A helical minibinder against an OmpA family protein from Olivibacter

The target, an OmpA family protein from Olivibacter or possibly one domain of it, has the sequence: MKKTAINLGLAALFSAATISTYSFANGNLIKKEITKSVKAKESFNNIEFGFDKATISRDFEAELDELVAVAKENGYAIKLSGHADAIGEYVYNWKLSKSRADQVKNYLVNKGVSASKIASTEFGDTKPIASNATSEGRKKNRRVEIEIVD

The starting binder, 67 residues long, has the sequence: MELDVNNPEDFKLIDKILAGIARKVFHGEKLTEEEREFLLKYSERFAERAGSSRVRGVFDEVLEKIR

The site centres on a target helix bearing Tyr90, Val91, Tyr92, Trp94, Lys95 and Lys98. Around it lie the acidic Asp52 and Glu89, both in loops, and Glu122 in a strand. The binder meets this surface mainly with its first and third helices, while Phe46 of its second helix rests against the target's Glu89.

All structures here are computed, and each effect on binding is inferred from them, not measured. Every variant is made from the incumbent, the best design up to that point, and is compared with it.

Mutating Arg23 to Leu, in the binder's first helix, leaves computed binding about level. Arginine lies against the target's Trp94 and forms a salt bridge with Glu122. Leucine touches both but cannot pair charges, which suggests that this bridge is dispensable or that nonpolar contact makes up for it. The incumbent stays.

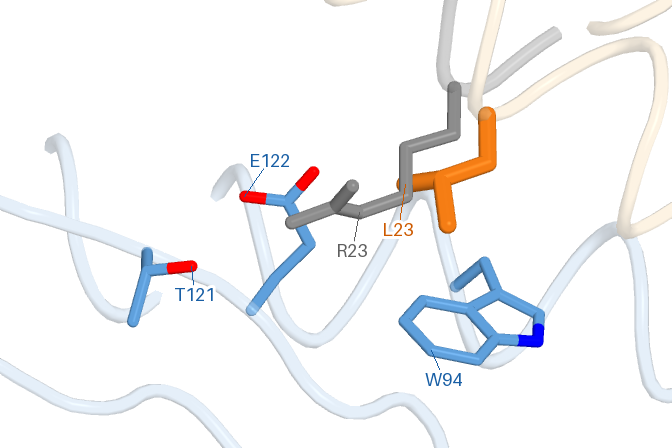
Arg23 to Leu beside Trp94, Thr121 and Glu122, with the old side chain gray, the new one orange and target residues blue. Each close-up shows one of several predicted models, with close polar atoms joined by dashes; only those that persist from model to model count as bonds in the text.

With Glu61 to Arg, in the third helix, the predicted effect is negative. Glutamate forms a salt bridge with the target's Lys95, whereas the variant has no reliably predicted binding mode. The mutation puts one positive charge opposite another, so attraction probably gives way to repulsion. Glu61 is retained.

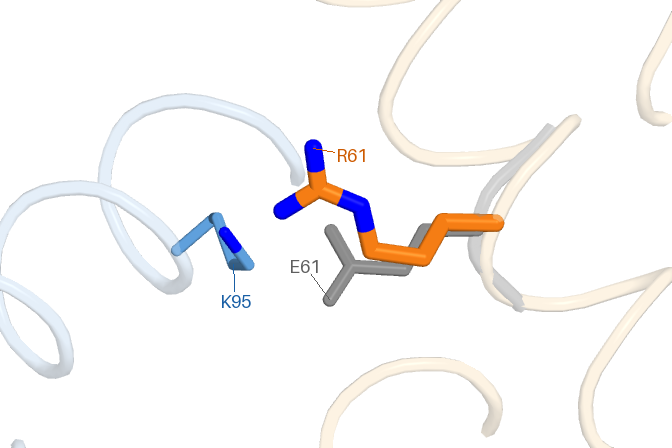
Glu61 to Arg near the target's Lys95, with the variant laid onto the incumbent's pose.

Changing Asp15 to Asn in the first helix makes the modelled interface deteriorate. Aspartate sits against the target's Glu89 and Tyr90 and hydrogen-bonds to the backbone of Tyr90 and Val91. With asparagine, the binder's placement becomes uncertain. The two side chains are nearly the same size, but a neutral amide is a weaker acceptor for backbone NH groups than a carboxylate, a likely reason for the loss. The mutation is dropped.

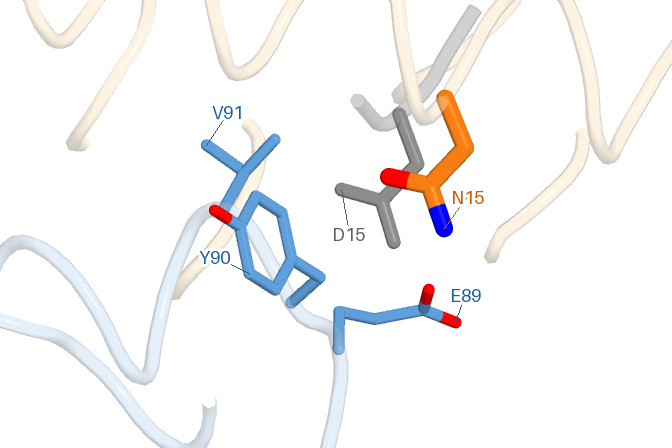
Asp15 to Asn with the target's Glu89, Tyr90 and Val91.

For Ala19 to Phe, one helical turn along, computed binding goes down. The alanine methyl group fits against the target's Tyr90 and Val91, and the variant yields no dependable arrangement of the complex. A phenyl ring probably needs more room than this close approach allows, so alanine remains.

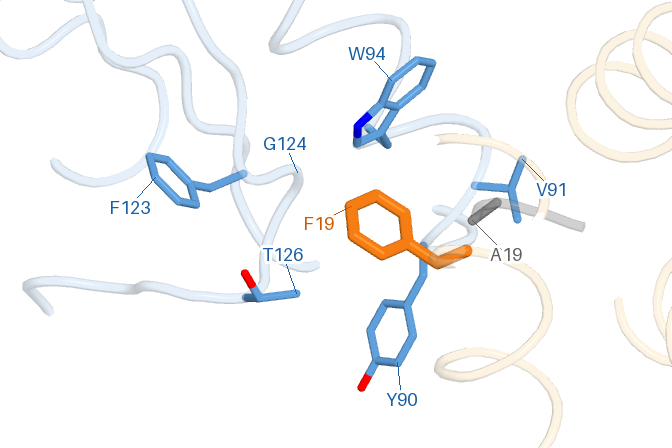
Ala19 to Phe among the target's Tyr90, Val91, Trp94, Phe123, Gly124 and Thr126.

Asp15 to Tyr has a negative predicted effect. Where aspartate hydrogen-bonds to the backbone of the target's Tyr90 and Val91, tyrosine brings a bulky, uncharged ring, and the binder no longer docks with confidence. Aromatic surface appears to be no substitute for a compact acceptor, and the variant is set aside.

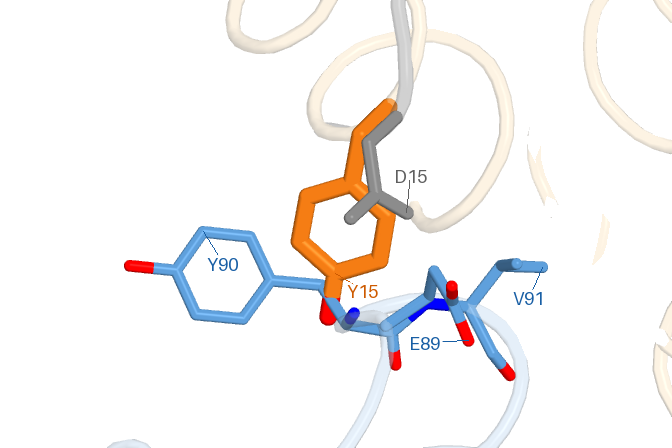
Asp15 to Tyr by the target's Glu89, Tyr90 and Val91, with the variant superposed on the incumbent's pose.

When Val58 is mutated to Asp in the third helix, the modelled interface deteriorates. Valine nestles against the target's Tyr92 and Lys95; no trustworthy pose emerges for aspartate. Although a lysine might seem to invite an acid, much of its side chain is hydrocarbon, and a carboxylate pressed against that chain and a tyrosine ring would probably lose water at a cost. Valine is kept.

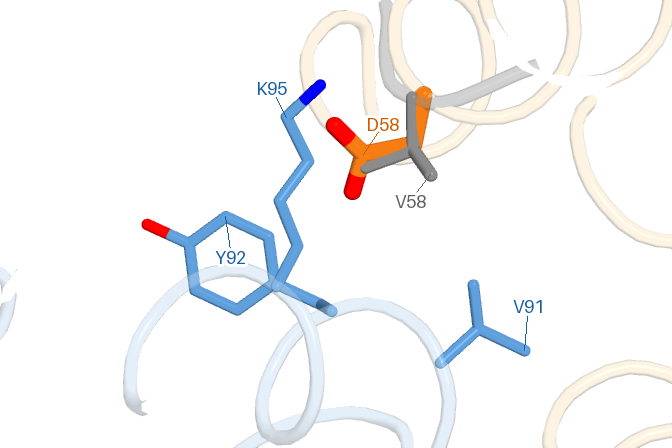
Val58 to Asp with the target's Val91, Tyr92 and Lys95.

Val58 to Ala sends computed binding down as well. Alanine adds no charge, yet it lacks the branches with which valine reaches the target's Tyr92 and Lys95, and the pose is again uncertain. Together the two variants suggest that the position needs nonpolar bulk. The incumbent is unchanged.

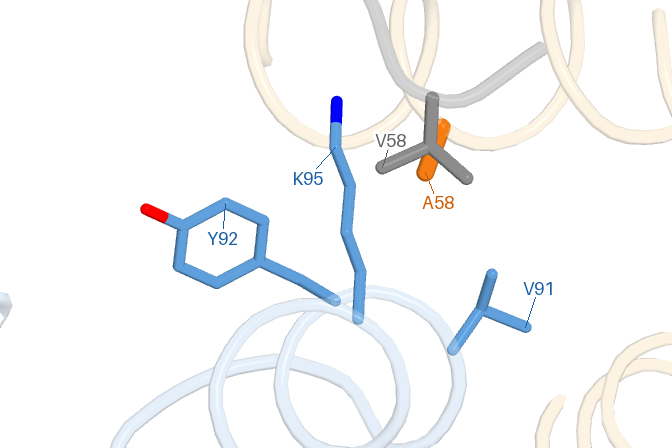
Val58 to Ala with the target's Val91, Tyr92 and Lys95.

With Arg67 to Gln, at the binder's C-terminus, the modelled interface improves. Neither side chain makes a persistent contact with the target, although the binder's Phe11 now lies against the target's Glu89. The mutation removes a positive charge, but the contacts do not show why that should help. This variant becomes the incumbent.

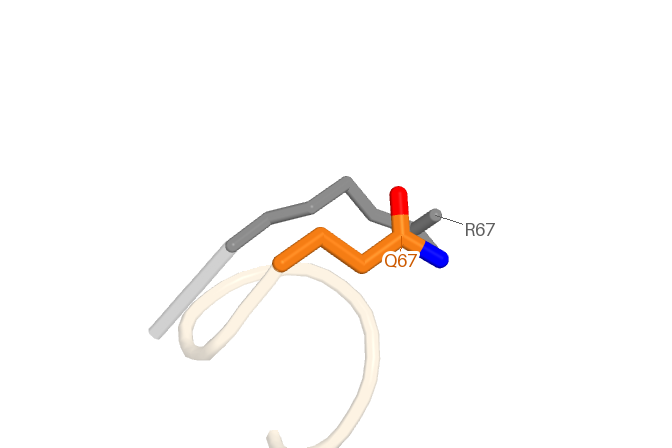
Arg67 to Gln, with no target residue close enough to be drawn.

The predicted effect of Asp15 to Glu is negative. Glutamate still touches the target's Tyr90 but loses the backbone hydrogen bonds and the contact with Glu89. Elsewhere, the binder's Phe11 and Phe46 leave Glu89 and its Phe26 leaves Trp94, while its Ser52 gains a hydrogen bond to Glu89. Since the charge is conserved, the extra methylene probably misplaces the carboxylate. Taken with asparagine and tyrosine, this points to a need for both the charge and the short reach of aspartate, which stays.

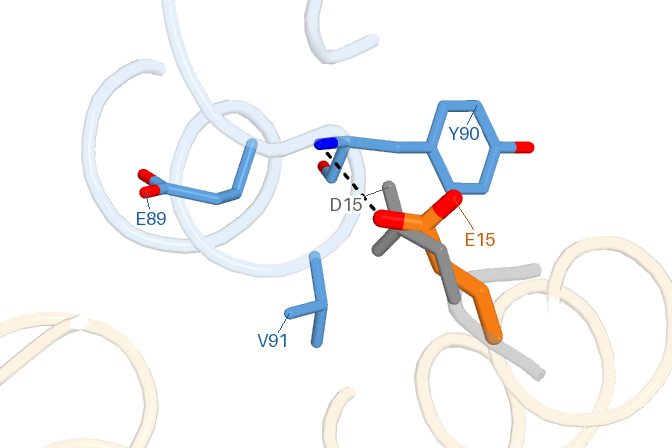
Asp15 to Glu with the target's Glu89, Tyr90 and Val91.

Replacing Arg23 with Gln makes computed binding go up. In the current incumbent, arginine lies on the target's Trp94 without a steady bridge to Glu122. Glutamine keeps the tryptophan contact, while the binder's Val55 loses one with Val91. As with leucine, a positive charge seems unnecessary, though the contacts leave unexplained why glutamine gains where leucine did not. Gln23 is carried forward alongside Gln67.

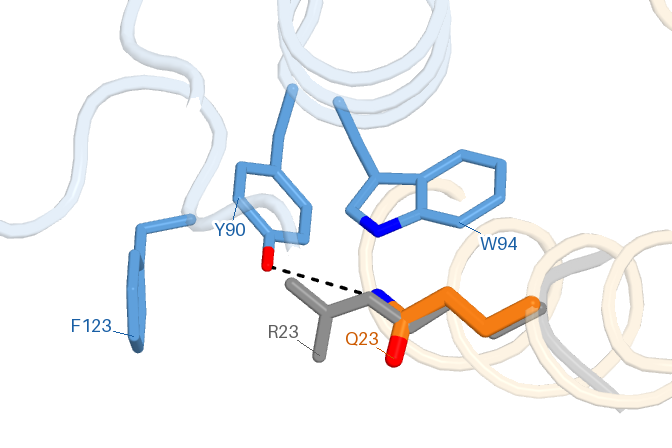
Arg23 to Gln with the target's Tyr90, Trp94 and Phe123.

His27 to Val, in the first helix, has a strongly negative predicted effect. Histidine hydrogen-bonds to the target's Glu122. Valine, which has no polar side-chain group, makes no lasting contact, and the binder adopts a different pose. The hydrogen bond may therefore help to fix the binder's orientation, and histidine is retained.

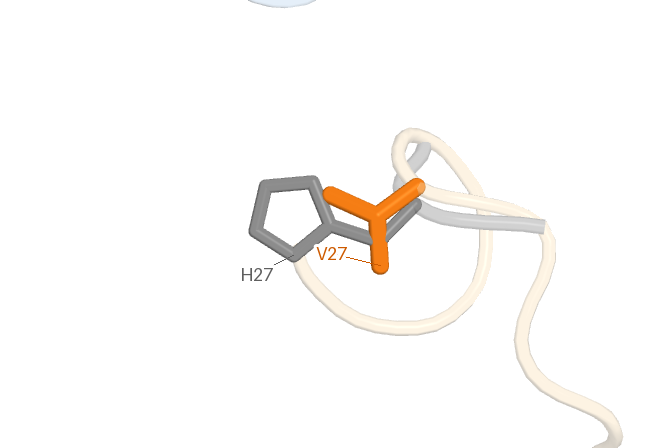
His27 to Val, with the old binder laid onto the new pose and no target residue near enough to be drawn.

On mutation of Glu61 to Gln, computed binding goes down sharply. Glutamine preserves the length of glutamate but cannot form its salt bridge with the target's Lys95, and the complex is no longer modelled with confidence. Both neutralizing and reversing the charge are thus unfavorable, implying that the ion pair itself matters. The mutation is discarded.

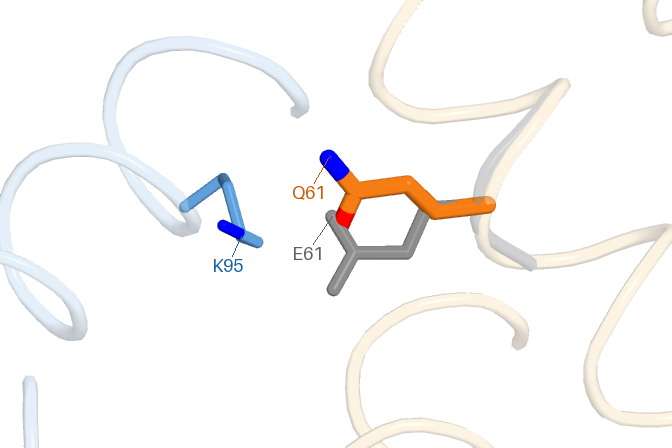
Glu61 to Gln near the target's Lys95, with the variant placed on the incumbent's pose.

With His27 to Ser, the modelled interface deteriorates greatly. No reliable pose is found for the variant. Serine can donate a hydrogen bond, but it is probably too short to reach the target's Glu122 as histidine does. Read with the valine result, this suggests that the position needs reach as well as polarity. His27 stays.

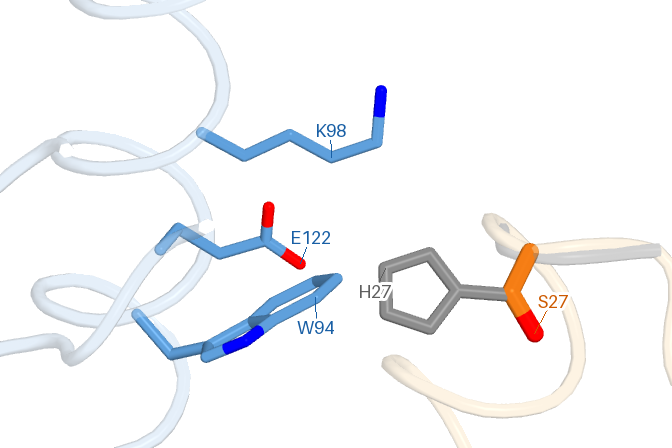
His27 to Ser with the target's Trp94, Lys98 and Glu122, the variant superposed on the incumbent's pose.

For Arg54 to Ala, in the third helix, the predicted effect is large and negative. Arginine lies along the target's Tyr92 and Asp52 and forms a salt bridge with the latter. Alanine leaves the docking uncertain. Because charge and length are removed together, their contributions cannot be separated here. Arginine is kept.

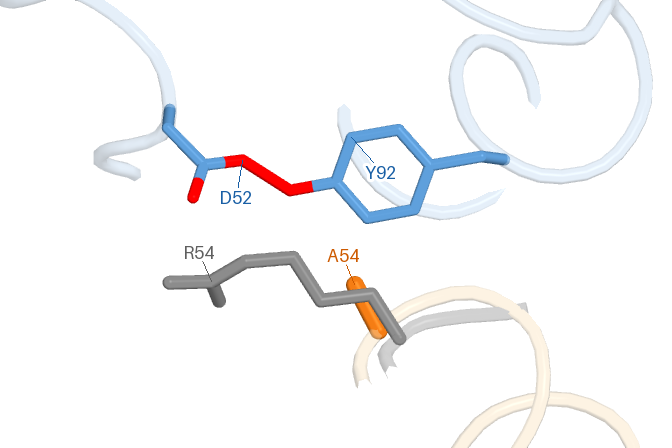
Arg54 to Ala with the target's Asp52 and Tyr92.

Computed binding goes down with Leu18 to His in the first helix. Both side chains only graze the target's Val91, and the binder's Val55 regains its contact with that residue. These contacts do not account for the decline; a polar ring might disturb packing within the binder, but that is conjecture. Leucine remains.

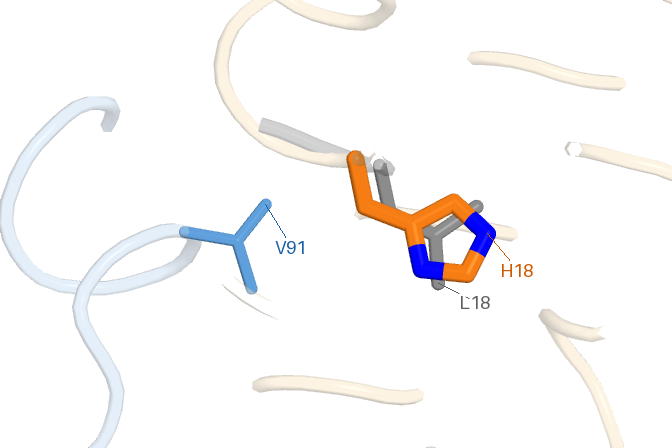
Leu18 to His beside the target's Val91.

Mutating Phe59 to Ala in the third helix causes the modelled interface to deteriorate severely. The phenyl ring rests on the target's Val91, whereas alanine has no consistent contact with the target. The ring probably shields that valine from water and may also brace the binder's own helices. The incumbent stands.

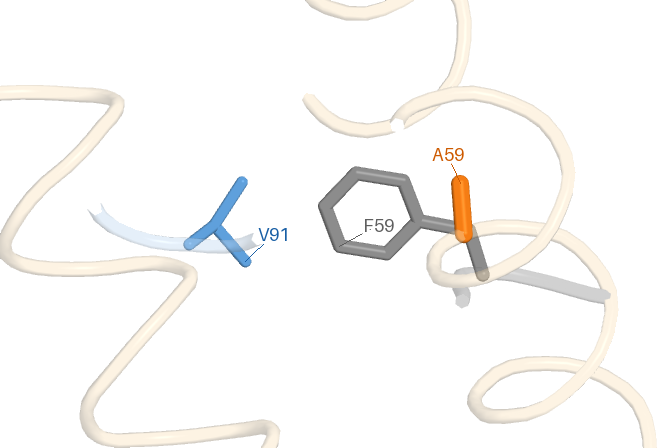
Phe59 to Ala beside the target's Val91.

Val55 to Thr, also in the third helix, has a positive predicted effect. Valine merely lies against the target's Glu89, while threonine hydrogen-bonds to it. Exchanging a methyl group for a hydroxyl preserves the branched shape and gives a polar neighbor a partner, which plausibly explains the gain. The variant becomes the incumbent.

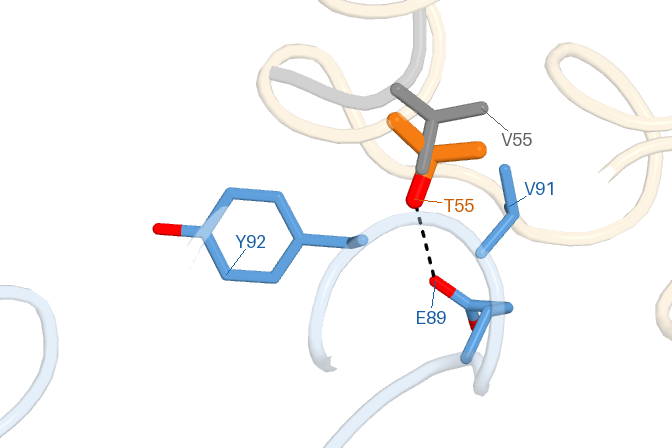
Val55 to Thr with the target's Glu89, Val91 and Tyr92.

Arg54 to Lys leaves the modelled interface essentially unchanged. Lysine reproduces both the packing against the target's Asp52 and Tyr92 and the salt bridge to Asp52. Set against the alanine result, this suggests that a long cationic side chain suffices, with or without a guanidinium group. The incumbent keeps its arginine.

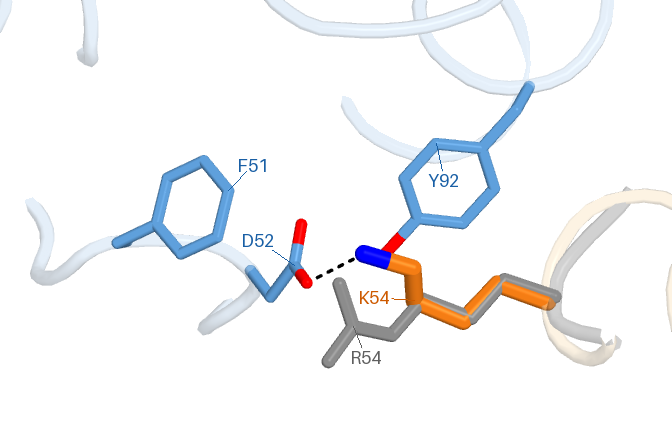
Arg54 to Lys with the target's Phe51, Asp52 and Tyr92.

The best design overall carries Arg23 to Gln, Val55 to Thr and Arg67 to Gln. Its interface is modelled with confidence, and its computed binding is far above that of the starting design. Its sequence is: MELDVNNPEDFKLIDKILAGIAQKVFHGEKLTEEEREFLLKYSERFAERAGSSRTRGVFDEVLEKIQ

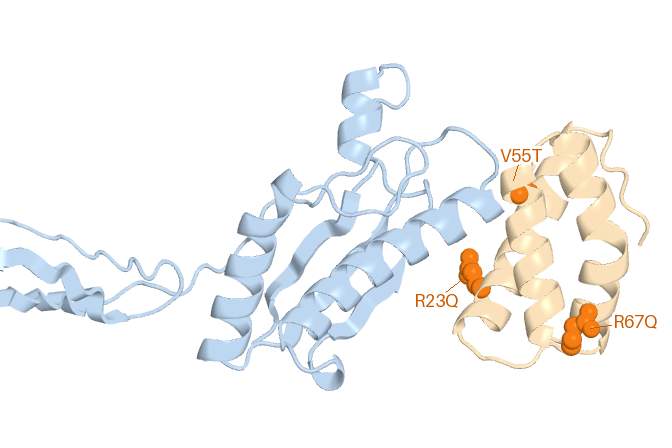
The final complex, with the target pale blue, the binder pale orange and the side chains that differ from the start as orange spheres.

Against this target, the predictions favor a nonpolar centre ringed by well-placed polar groups. In the centre, they favor a small residue at binder position 19 against the target's Tyr90 and Val91, a large hydrophobic one at 59 over Val91, and valine-like bulk at 58 against Tyr92 and Lys95. Around it, they favor aspartate at 15 for the backbone of Tyr90 and Val91, histidine at 27 for Glu122, arginine or lysine at 54 for Asp52, threonine at 55 for Glu89, and an acid at 61 for Lys95. Glutamine is preferred to arginine at 23, on Trp94, and at 67, away from the site, for reasons that remain unclear. The predictions argue against crowding position 19, trimming 27, 54, 58 or 59, putting an acid at 58 or histidine at 18, removing the negative charge at 61, and replacing Asp15 even with its closest chemical relatives.